# Edits to a minibinder against a PPC domain-containing protein

The target was a PPC domain-containing protein from the Parcubacteria group.

Target sequence: MKTITHSGSRFILRLDPGEELILSLTNFAKQTGIRSAAFTVIGSAKEVILSWYDTREKHYEDTTISDGLEVLAVSGNLGTLEGAIAIHAHGCVGDRNLNVKGGHIKKLIVAATCEVDLVLIEGTLERKPDEATSLNLLI

Starting binder sequence: SRMEFIEAAVEILLDAHEEYPDEELDELFAEALDEFNDGMEEATDEEEYEEVFDRFVQAVEQVAERAQ

Predicted starting complex, target first:
């Protein structure tokens, strides 16, 4: 991963082939001390795990796509859960036939490149486990 | 402002990790960063932010000296 440029609170990052989005952003935050940010992603992926949350059964249903994909739109934030970096991202990918699938982004492995536009937030983005939803909610 | 010192600290760590990519130094940079975060949380005005930031710069410079 490379920091291409930055201006004040805004950073443009490039992820390279074989790198994983969630891990890469987590490591970037740890190295730089960023604890609160919002980001978007575009690019290409060779593997994505998309998740759908069943609010009744209170669990995720995962779908793995191991094909070349266009990363059309990913939006997320970077905060903390019990002192550790926590990344929450949702997005859409397009397949070779331009069919679109989307959901919670559990894993995204870069094919050619991904470009991240990340903006620091001065306030805190803390998450805590929520008993009612069984999710880690922003507080 | 507090945010300007945070932005400057992020830039210092970006440059430090690029210039000193030795993973053995990562823990030392993390220690300097932890002290910066604690200090910035306790600080209440511009003079205190600057004092915390100045200590952080000195800590990063000491880590960089070990790499040379």
């Amino acid at each position: 991963m490379k920091t291409i440029t930055h201006s004040g609170s805004r950073f443009i990052l490039r992820l390279d082939p074989g790198e994983e989005l969630i891990l890469s952003l987590t490591n970037f935050a740890k190295q730089t001390g960023i604890r609160s940010a919002a980001f978007t992603v575009i690019g290409s992926a060779k593997e994505v795990i998309l998740s759908w949350y069943d609010t009744r059964e209170k669990h995720y249903e995962d779908t793995t796509i191991s094909d070349g994909l266009e990363v059309l739109a990913v939006s997320g934030n970077l905060g903390t859960l019990e002192g550790a970096i926590a990344i929450h991202a949702h997005g859409c990918v397009g397949d070779r036939n331009l069919n679109v699938k989307g959901g919670h982004i559990k894993k995204l492995i870069v094919a050619a490149t991904c470009e991240v536009d990340l903006v620091l937030i001065e306030g805190t983005l803390e998450r805590k486990p929520d008993e009612a939803t069984s999710l880690n909610l922003l507080i | 402002s507090r945010m300007e010192f945070i932005e400057a600290a992020v830039e210092i760590l970006l440059d430090a990790h690029e210039e000193y990519p030795d993973e053995e130094l990562d823990e030392l940079f993390a220690e300097a960063l932890d002290e910066f975060n604690d200090g910035m949380e306790e600080a209440t005005d511009e003079e205190e932010y600057e004092e915390v930031f100045d200590r952080f710069v000195q800590a990063v410079e000491q880590v960089a000296e070990r790499a040379q």

Every structure and every effect on binding described here came from computation, not from experiment.

## Trial 1: Arg2Lys, Glu11His and Leu14Gln

The starting design served as the first template, the best design so far, and received three edits in helix 1. Binder Arg2 had grazed target Glu122, Glu11 had rested against target His6, and Leu14 had nestled among target Thr3, Phe11, Phe28 and Thr32. When these edits went into the binder, predicted affinity fell sharply, and they were dropped.

The variant could not be placed reliably on the target. A polar glutamine probably suited the two aromatic rings less well than leucine, although its effect was not isolated.

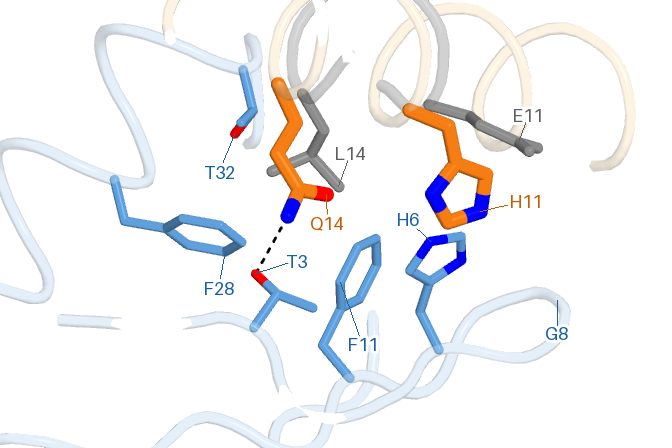
Leu14Gln and Glu11His, with old side chains in gray, new ones in orange, and target Thr3, His6, Gly8, Phe11, Phe28 and Thr32 in blue. Dashes in these pictures mark polar contacts in a single prediction; the description keeps to bonds found in a majority of the models.

## Trial 2: Val10Leu

Binder Val10, in helix 1, had sat against target Phe11, Thr32 and Ile34. Predicted binding after Val10Leu was greatly reduced, so valine stayed.

No dependable binding arrangement emerged. Leucine is also hydrophobic but reaches farther, which suggested that this site had little room to spare.

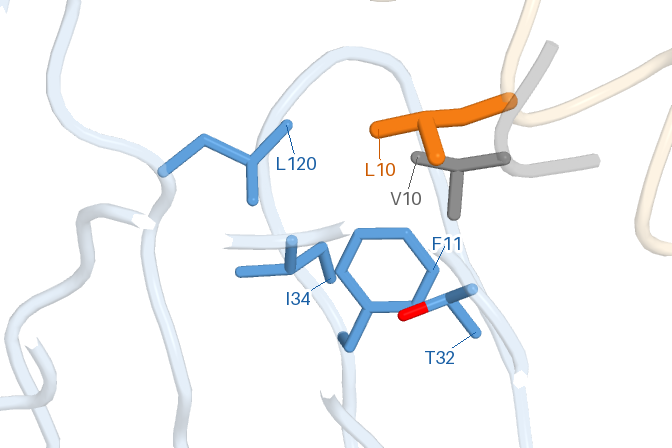
Val10Leu with target Phe11, Thr32, Ile34 and Leu120.

## Trial 3: Glu7His

Binder Glu7, in helix 1, had lain against the target loop at Gly8 and Ser9. Carrying Glu7His, the binder formed a modelled interaction much weaker than the template's, and the edit was discarded.

The variant's position on the target was uncertain. A rigid imidazole ring may have been hard to fit so close to the loop's backbone.

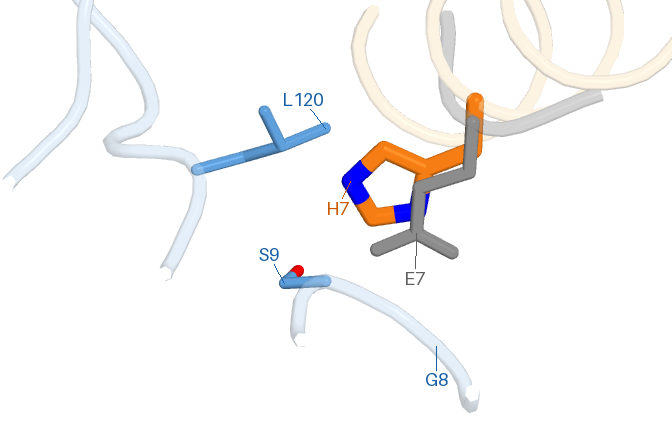
Glu7His with target Gly8, Ser9 and Leu120.

## Trial 4: Leu13Phe

Binder Leu13, in helix 1, had touched Thr32 at the end of a target helix. When Leu13Phe was introduced, computed affinity dropped steeply, and the template kept its leucine.

There was no trustworthy complex to inspect. The position remained hydrophobic, so the size or flat shape of the ring was the likelier problem.

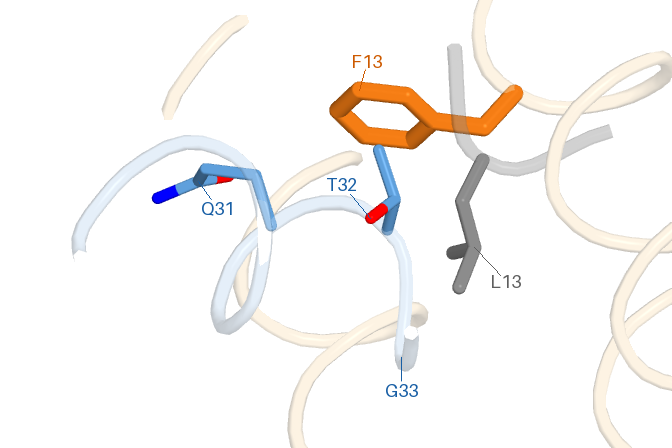
Leu13Phe with target Gln31, Thr32 and Gly33.

## Trial 5: Glu11Asp

Binder Glu11 had leaned on His6, in a target strand. Binding after Glu11Asp was predicted to be reduced, and the edit was not kept.

The binder's placement became unreliable. Aspartate has the same charge with one methylene fewer, so the shorter side chain may have struggled to reach target His6.

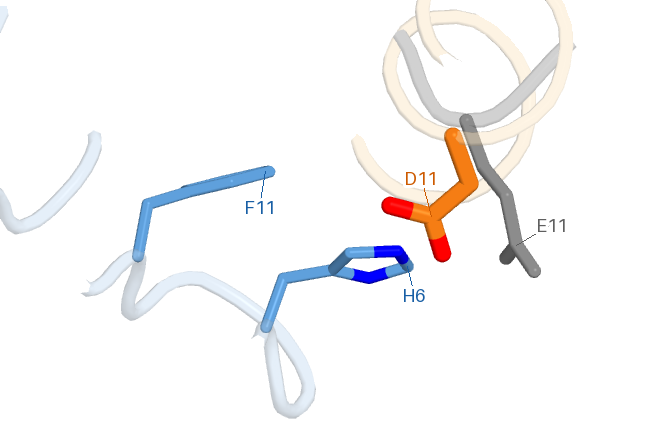
Glu11Asp with target His6 and Phe11.

## Trial 6: Met3Glu, Leu13Met and Leu14Thr

In binder helix 1, Met3 had covered target Leu120, Ile121 and Glu122, Leu13 had met target Thr32, and Leu14 had occupied the patch around target Phe11 and Phe28. With these three edits, the binder's predicted interaction was weaker than the template's, and none was retained.

No clear binding mode was found. A charge at position 3 and a small polar residue at position 14 plausibly cost hydrophobic contact, but the three effects could not be separated.

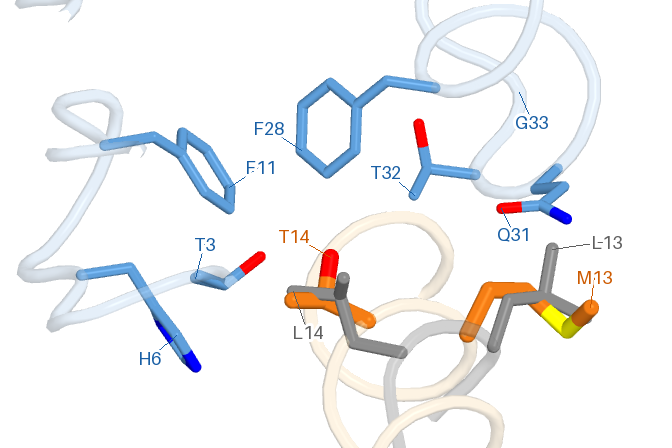
Leu14Thr and Leu13Met with target Thr3, His6, Phe11, Phe28, Gln31, Thr32 and Gly33.

## Trial 7: Arg2Ser, Glu7Gln and Glu11Asp

Binder Arg2 had brushed target Glu122, Glu7 had contacted target Gly8 and Ser9, and Glu11 had contacted target His6. When all three were replaced, predicted affinity held about level, and the template stayed as it was.

The binder, however, sat differently on the target. Its Ser2 made no lasting contact, Gln7 hydrogen-bonded to target Asp11's neighbouring surface at Asn27, and Asp11 lay near the like-charged target Glu19. The similar outcome therefore said little about whether the original interface tolerated these edits.

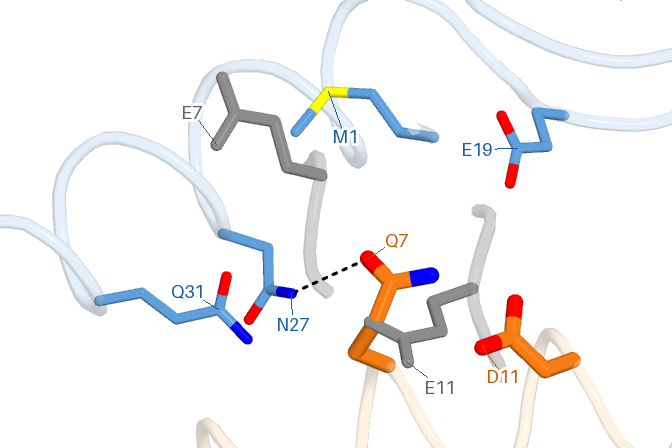
Glu7Gln and Glu11Asp, with the old binder overlaid on the new pose, near target Met1, Glu19, Asn27 and Gln31.

## Trial 8: Met3Lys, Leu14Phe and His17Lys

Binder Met3 had lain along target Leu120 to Glu122, and Leu14 against the target's aromatic patch. Binder His17 had touched target Gln31 and hydrogen-bonded to its backbone. Computed binding after these edits was much reduced, and they were set aside.

The variant had no well-defined position. Lysines could have disrupted both the hydrophobic contact and the hydrogen bond, and phenylalanine could have crowded the patch, but no single cause was established.

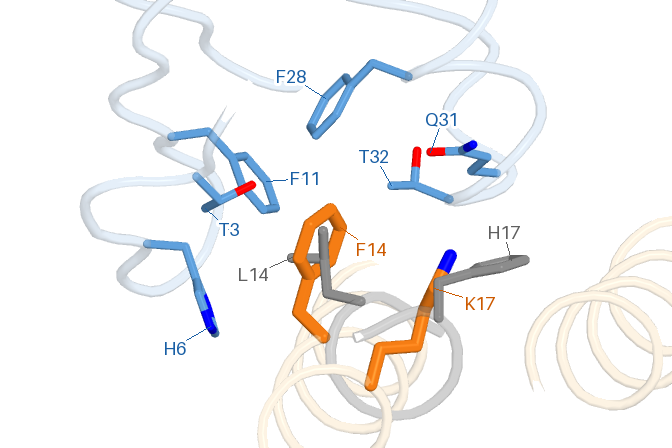
Leu14Phe and His17Lys with target Thr3, His6, Phe11, Phe28, Gln31 and Thr32.

## Trial 9: Arg2Phe, Leu13His and Leu14Phe

Binder Arg2 had only skimmed target Glu122, while Leu13 and Leu14 had shared target Thr32, with Leu14 also reaching target Thr3, Phe11 and Phe28. Carrying rings at all three positions, the binder formed a weaker predicted interaction than the template, which remained in place.

Again the complex was too uncertain to show contacts. One reading was that leucines fitted around target Thr32 better than rings did, though the edit at position 2 may also have contributed.

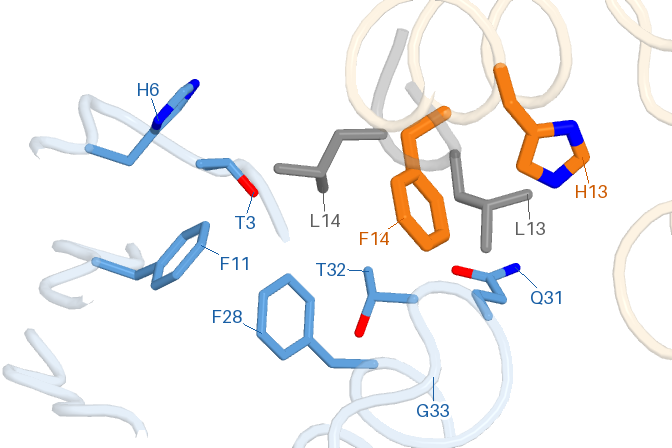
Leu14Phe and Leu13His, with the variant overlaid on the template's pose, near target Thr3, His6, Phe11, Phe28, Gln31, Thr32 and Gly33.

## Trial 10: Glu41Asp

Binder Glu41, in helix 2, had made no consistent contact with the target. When Glu41Asp went into the binder, predicted affinity rose, and this variant became the template.

Asp41 formed a salt bridge with Arg35 in a target loop. Since the charge was unchanged, the shorter, less flexible side chain probably held its carboxylate in a better place to meet the arginine.

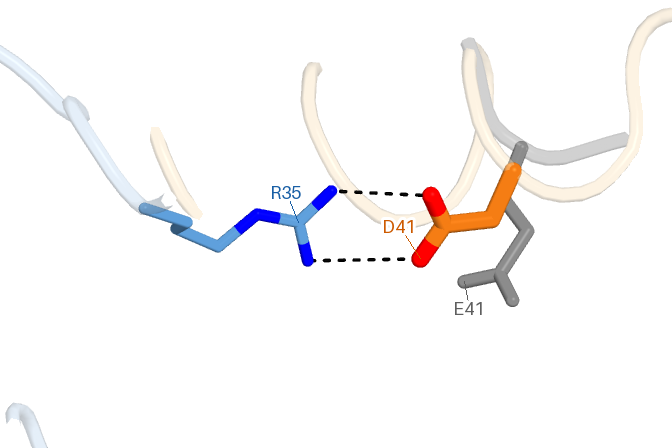
Glu41Asp with target Arg35.

## Trial 11: Val10Ala

Binder Val10 had contacted target Phe11, Thr32 and Ile34 in the new template too. Modelled binding after Val10Ala was reduced, and valine was retained.

Ala10 reached only target Ile34. Binder Leu13 picked up target Gln31 and binder Leu33 picked up target Thr32, but binder His17 lost its hydrogen bond to the Gln31 backbone. Together with Val10Leu, this suggested a site with a narrow size preference, which alanine underfilled and leucine overfilled.

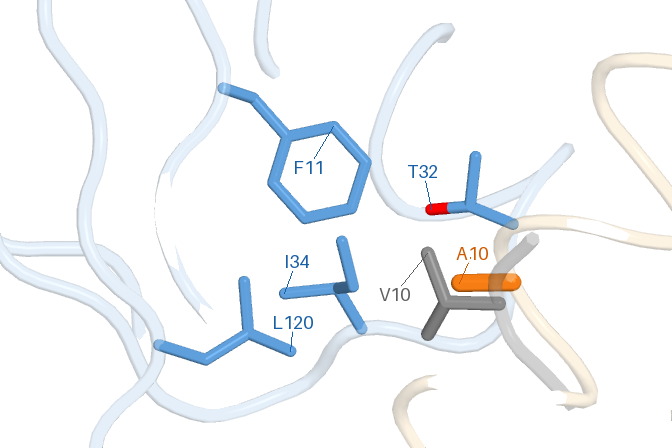
Val10Ala with target Phe11, Thr32, Ile34 and Leu120.

## Trial 12: Leu33Ile

Binder Leu33, in helix 2, had rested on Gly33 in a target loop. Carrying Leu33Ile, the binder formed a predicted interaction much stronger than the template's, and the edit was carried forward alongside Asp41.

Ile33 still rested on that glycine, and binder Asn37, one turn along the helix, gained a hydrogen bond to the glycine's backbone. Moving the side chain's branch closer to the main chain may have let helix 2 settle more snugly against the loop.

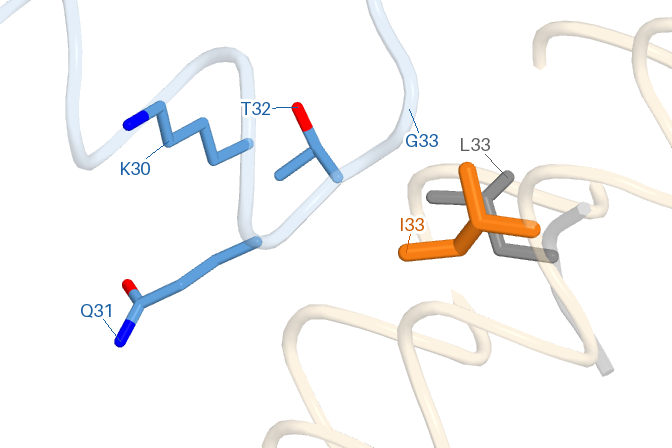
Leu33Ile with target Lys30, Gln31, Thr32 and Gly33.

## Trial 13: Arg2Leu, Met3Lys and Ile6Asn

In this template, binder Arg2 had hydrogen-bonded to the backbone of target Glu122 while lying near the like-charged target Arg35. Binder Met3 had covered target Leu120 to Glu122, and Ile6 had lightly touched target Leu120. When the three edits were made, expected affinity fell sharply, and all were dropped.

No reliable placement remained. Lysine and asparagine probably made poor partners for target Leu120, and leucine had no side-chain donor to replace arginine's, but each edit's share was unknown.

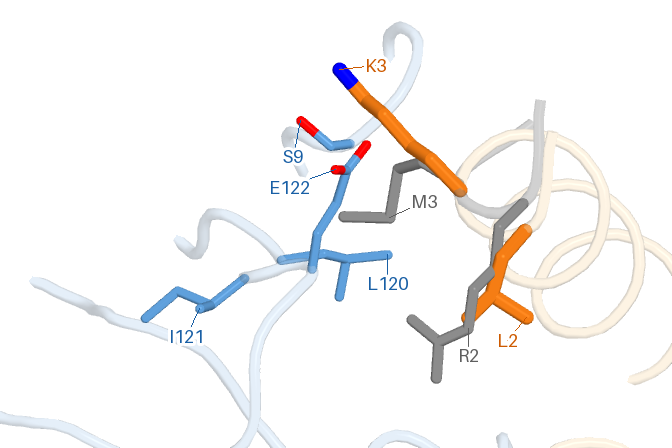
Met3Lys and Arg2Leu with target Ser9, Leu120, Ile121 and Glu122.

## Trial 14: Ala30Ile

Binder Ala30, in helix 2, had no persistent partner on the target. Predicted binding after Ala30Ile was greatly reduced, so alanine stayed.

Ile30 made only glancing contact with target Lys30, and the binder shifted on the target. That contact alone did not explain the loss, though the extra bulk may have pushed the binder out of its earlier fit.

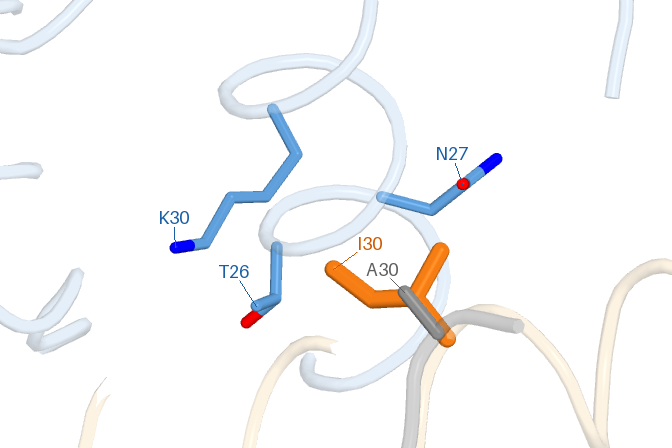
Ala30Ile, with the old binder overlaid on the new pose, near target Thr26, Asn27 and Lys30.

## Trial 15: Met3Thr

Binder Met3 had stretched across target Leu120, Ile121 and Glu122. With Met3Thr alone, the binder's computed interaction was much weaker than the template's, and the edit was rejected.

Binder Thr3 hydrogen-bonded to target Glu122, and binder Glu7 gained a hydrogen bond to target Ser9, while binder Arg2 lost its bond to the Glu122 backbone. The new polar contacts apparently could not replace methionine's long nonpolar surface, in keeping with the earlier variants that carried glutamate or lysine here.

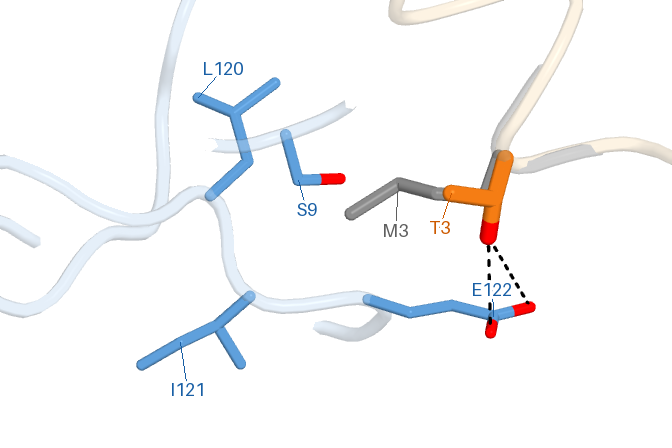
Met3Thr with target Ser9, Leu120, Ile121 and Glu122.

## Trial 16: Glu7Val, Asp15Glu and Met40Ile

Binder Glu7 had lain against target Gly8 and Ser9, with a hydrogen bond to the Ser9 backbone. Binder Asp15, in helix 1, and Met40, in helix 2, had made no regular target contact. When these edits went in together, predicted affinity rose, and all three joined the template.

Val7 kept the contact with both loop residues, Glu15 remained uninvolved, and Ile40 just reached target Arg35. Binder Met3 extended its contact to target Ser9, and Glu11 gained a hydrogen bond to target His6, although Leu14 lost touch with target Phe11. Binder Arg2 traded its hydrogen bond to target Glu122 for packing against it, and no longer lay near target Arg35. A compact valine beside the loop and less charge repulsion may both have helped, but no one edit could be credited.

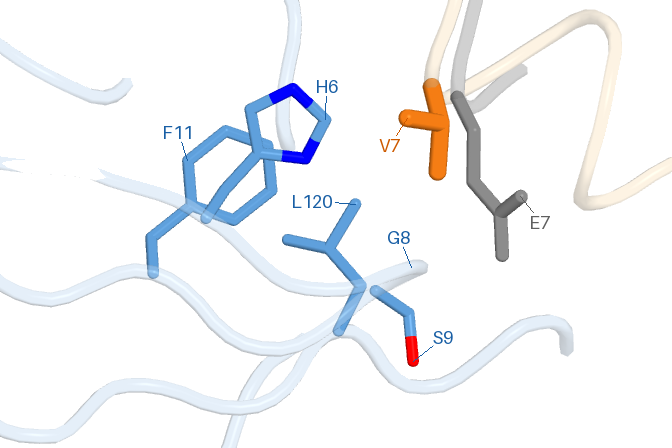
Glu7Val with target His6, Gly8, Ser9, Phe11 and Leu120.

## Trial 17: Asn37Gly

Binder Asn37, in helix 2, had hydrogen-bonded to the backbone of target Gly33 and leaned on target Arg35. Modelled binding after Asn37Gly was severely reduced, and asparagine was kept.

Gly37 held neither contact, and binder Met3 also lost its contact with target Ile121. Removing the amide probably cost an anchor on the target loop, and glycine's flexibility may have loosened the helix as well.

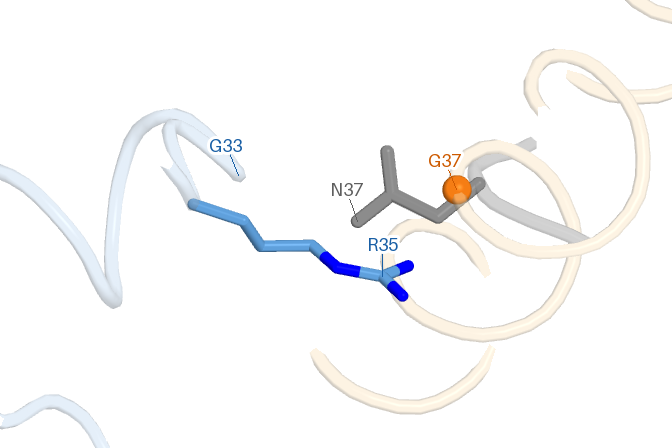
Asn37Gly with target Gly33 and Arg35.

## The design with Glu7Val, Asp15Glu, Leu33Ile, Met40Ile and Glu41Asp

The template left by trial 16 was the best design overall. Its interface was modelled with confidence, and its predicted binding was far stronger than that of the starting design.

Final binder sequence: SRMEFIVAAVEILLEAHEEYPDEELDELFAEAIDEFNDGIDEATDEEEYEEVFDRFVQAVEQVAERAQ

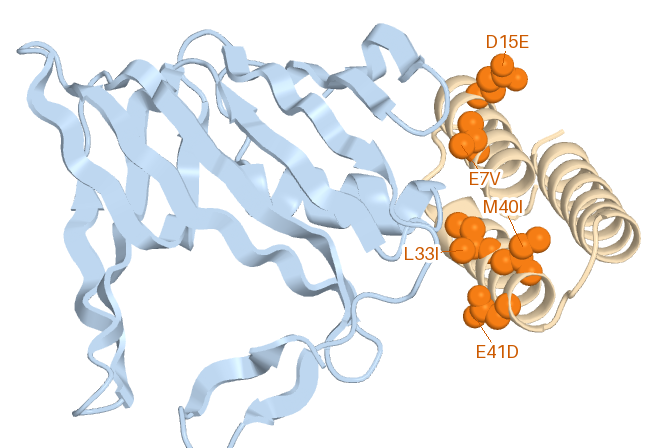
The whole final complex, with the target in pale blue, the binder in pale orange, and side chains that differ from the start as orange spheres.

## What the predictions favored for this target

On binder helix 1, the predictions favored nonpolar side chains of closely matched size. The clearest cases were a long methionine at position 3 across target Leu120 to Glu122, valine at 10 against target Phe11, Thr32 and Ile34, and leucine at 13 on target Thr32. Leu14 beside target Phe28, His17 bonding to the target Gln31 backbone, and a compact Val7 at target Gly8 and Ser9 also belonged to the best interface, though their importance was inferred from combined edits. At position 11, glutamate suited target His6 better than the shorter aspartate.

On binder helix 2, they favored a precise fit to the target loop from Gly33 to Arg35: a beta-branched isoleucine at position 33, an asparagine at 37 to hydrogen-bond to the loop's backbone, and an aspartate at 41 to pair with the arginine.

They disfavored polar or charged residues at binder position 3, rings at 7 and 13, a larger or smaller residue at 10, added bulk at 30, and glycine at 37. Every combination that replaced Leu14 with a polar or aromatic residue also lowered predicted binding.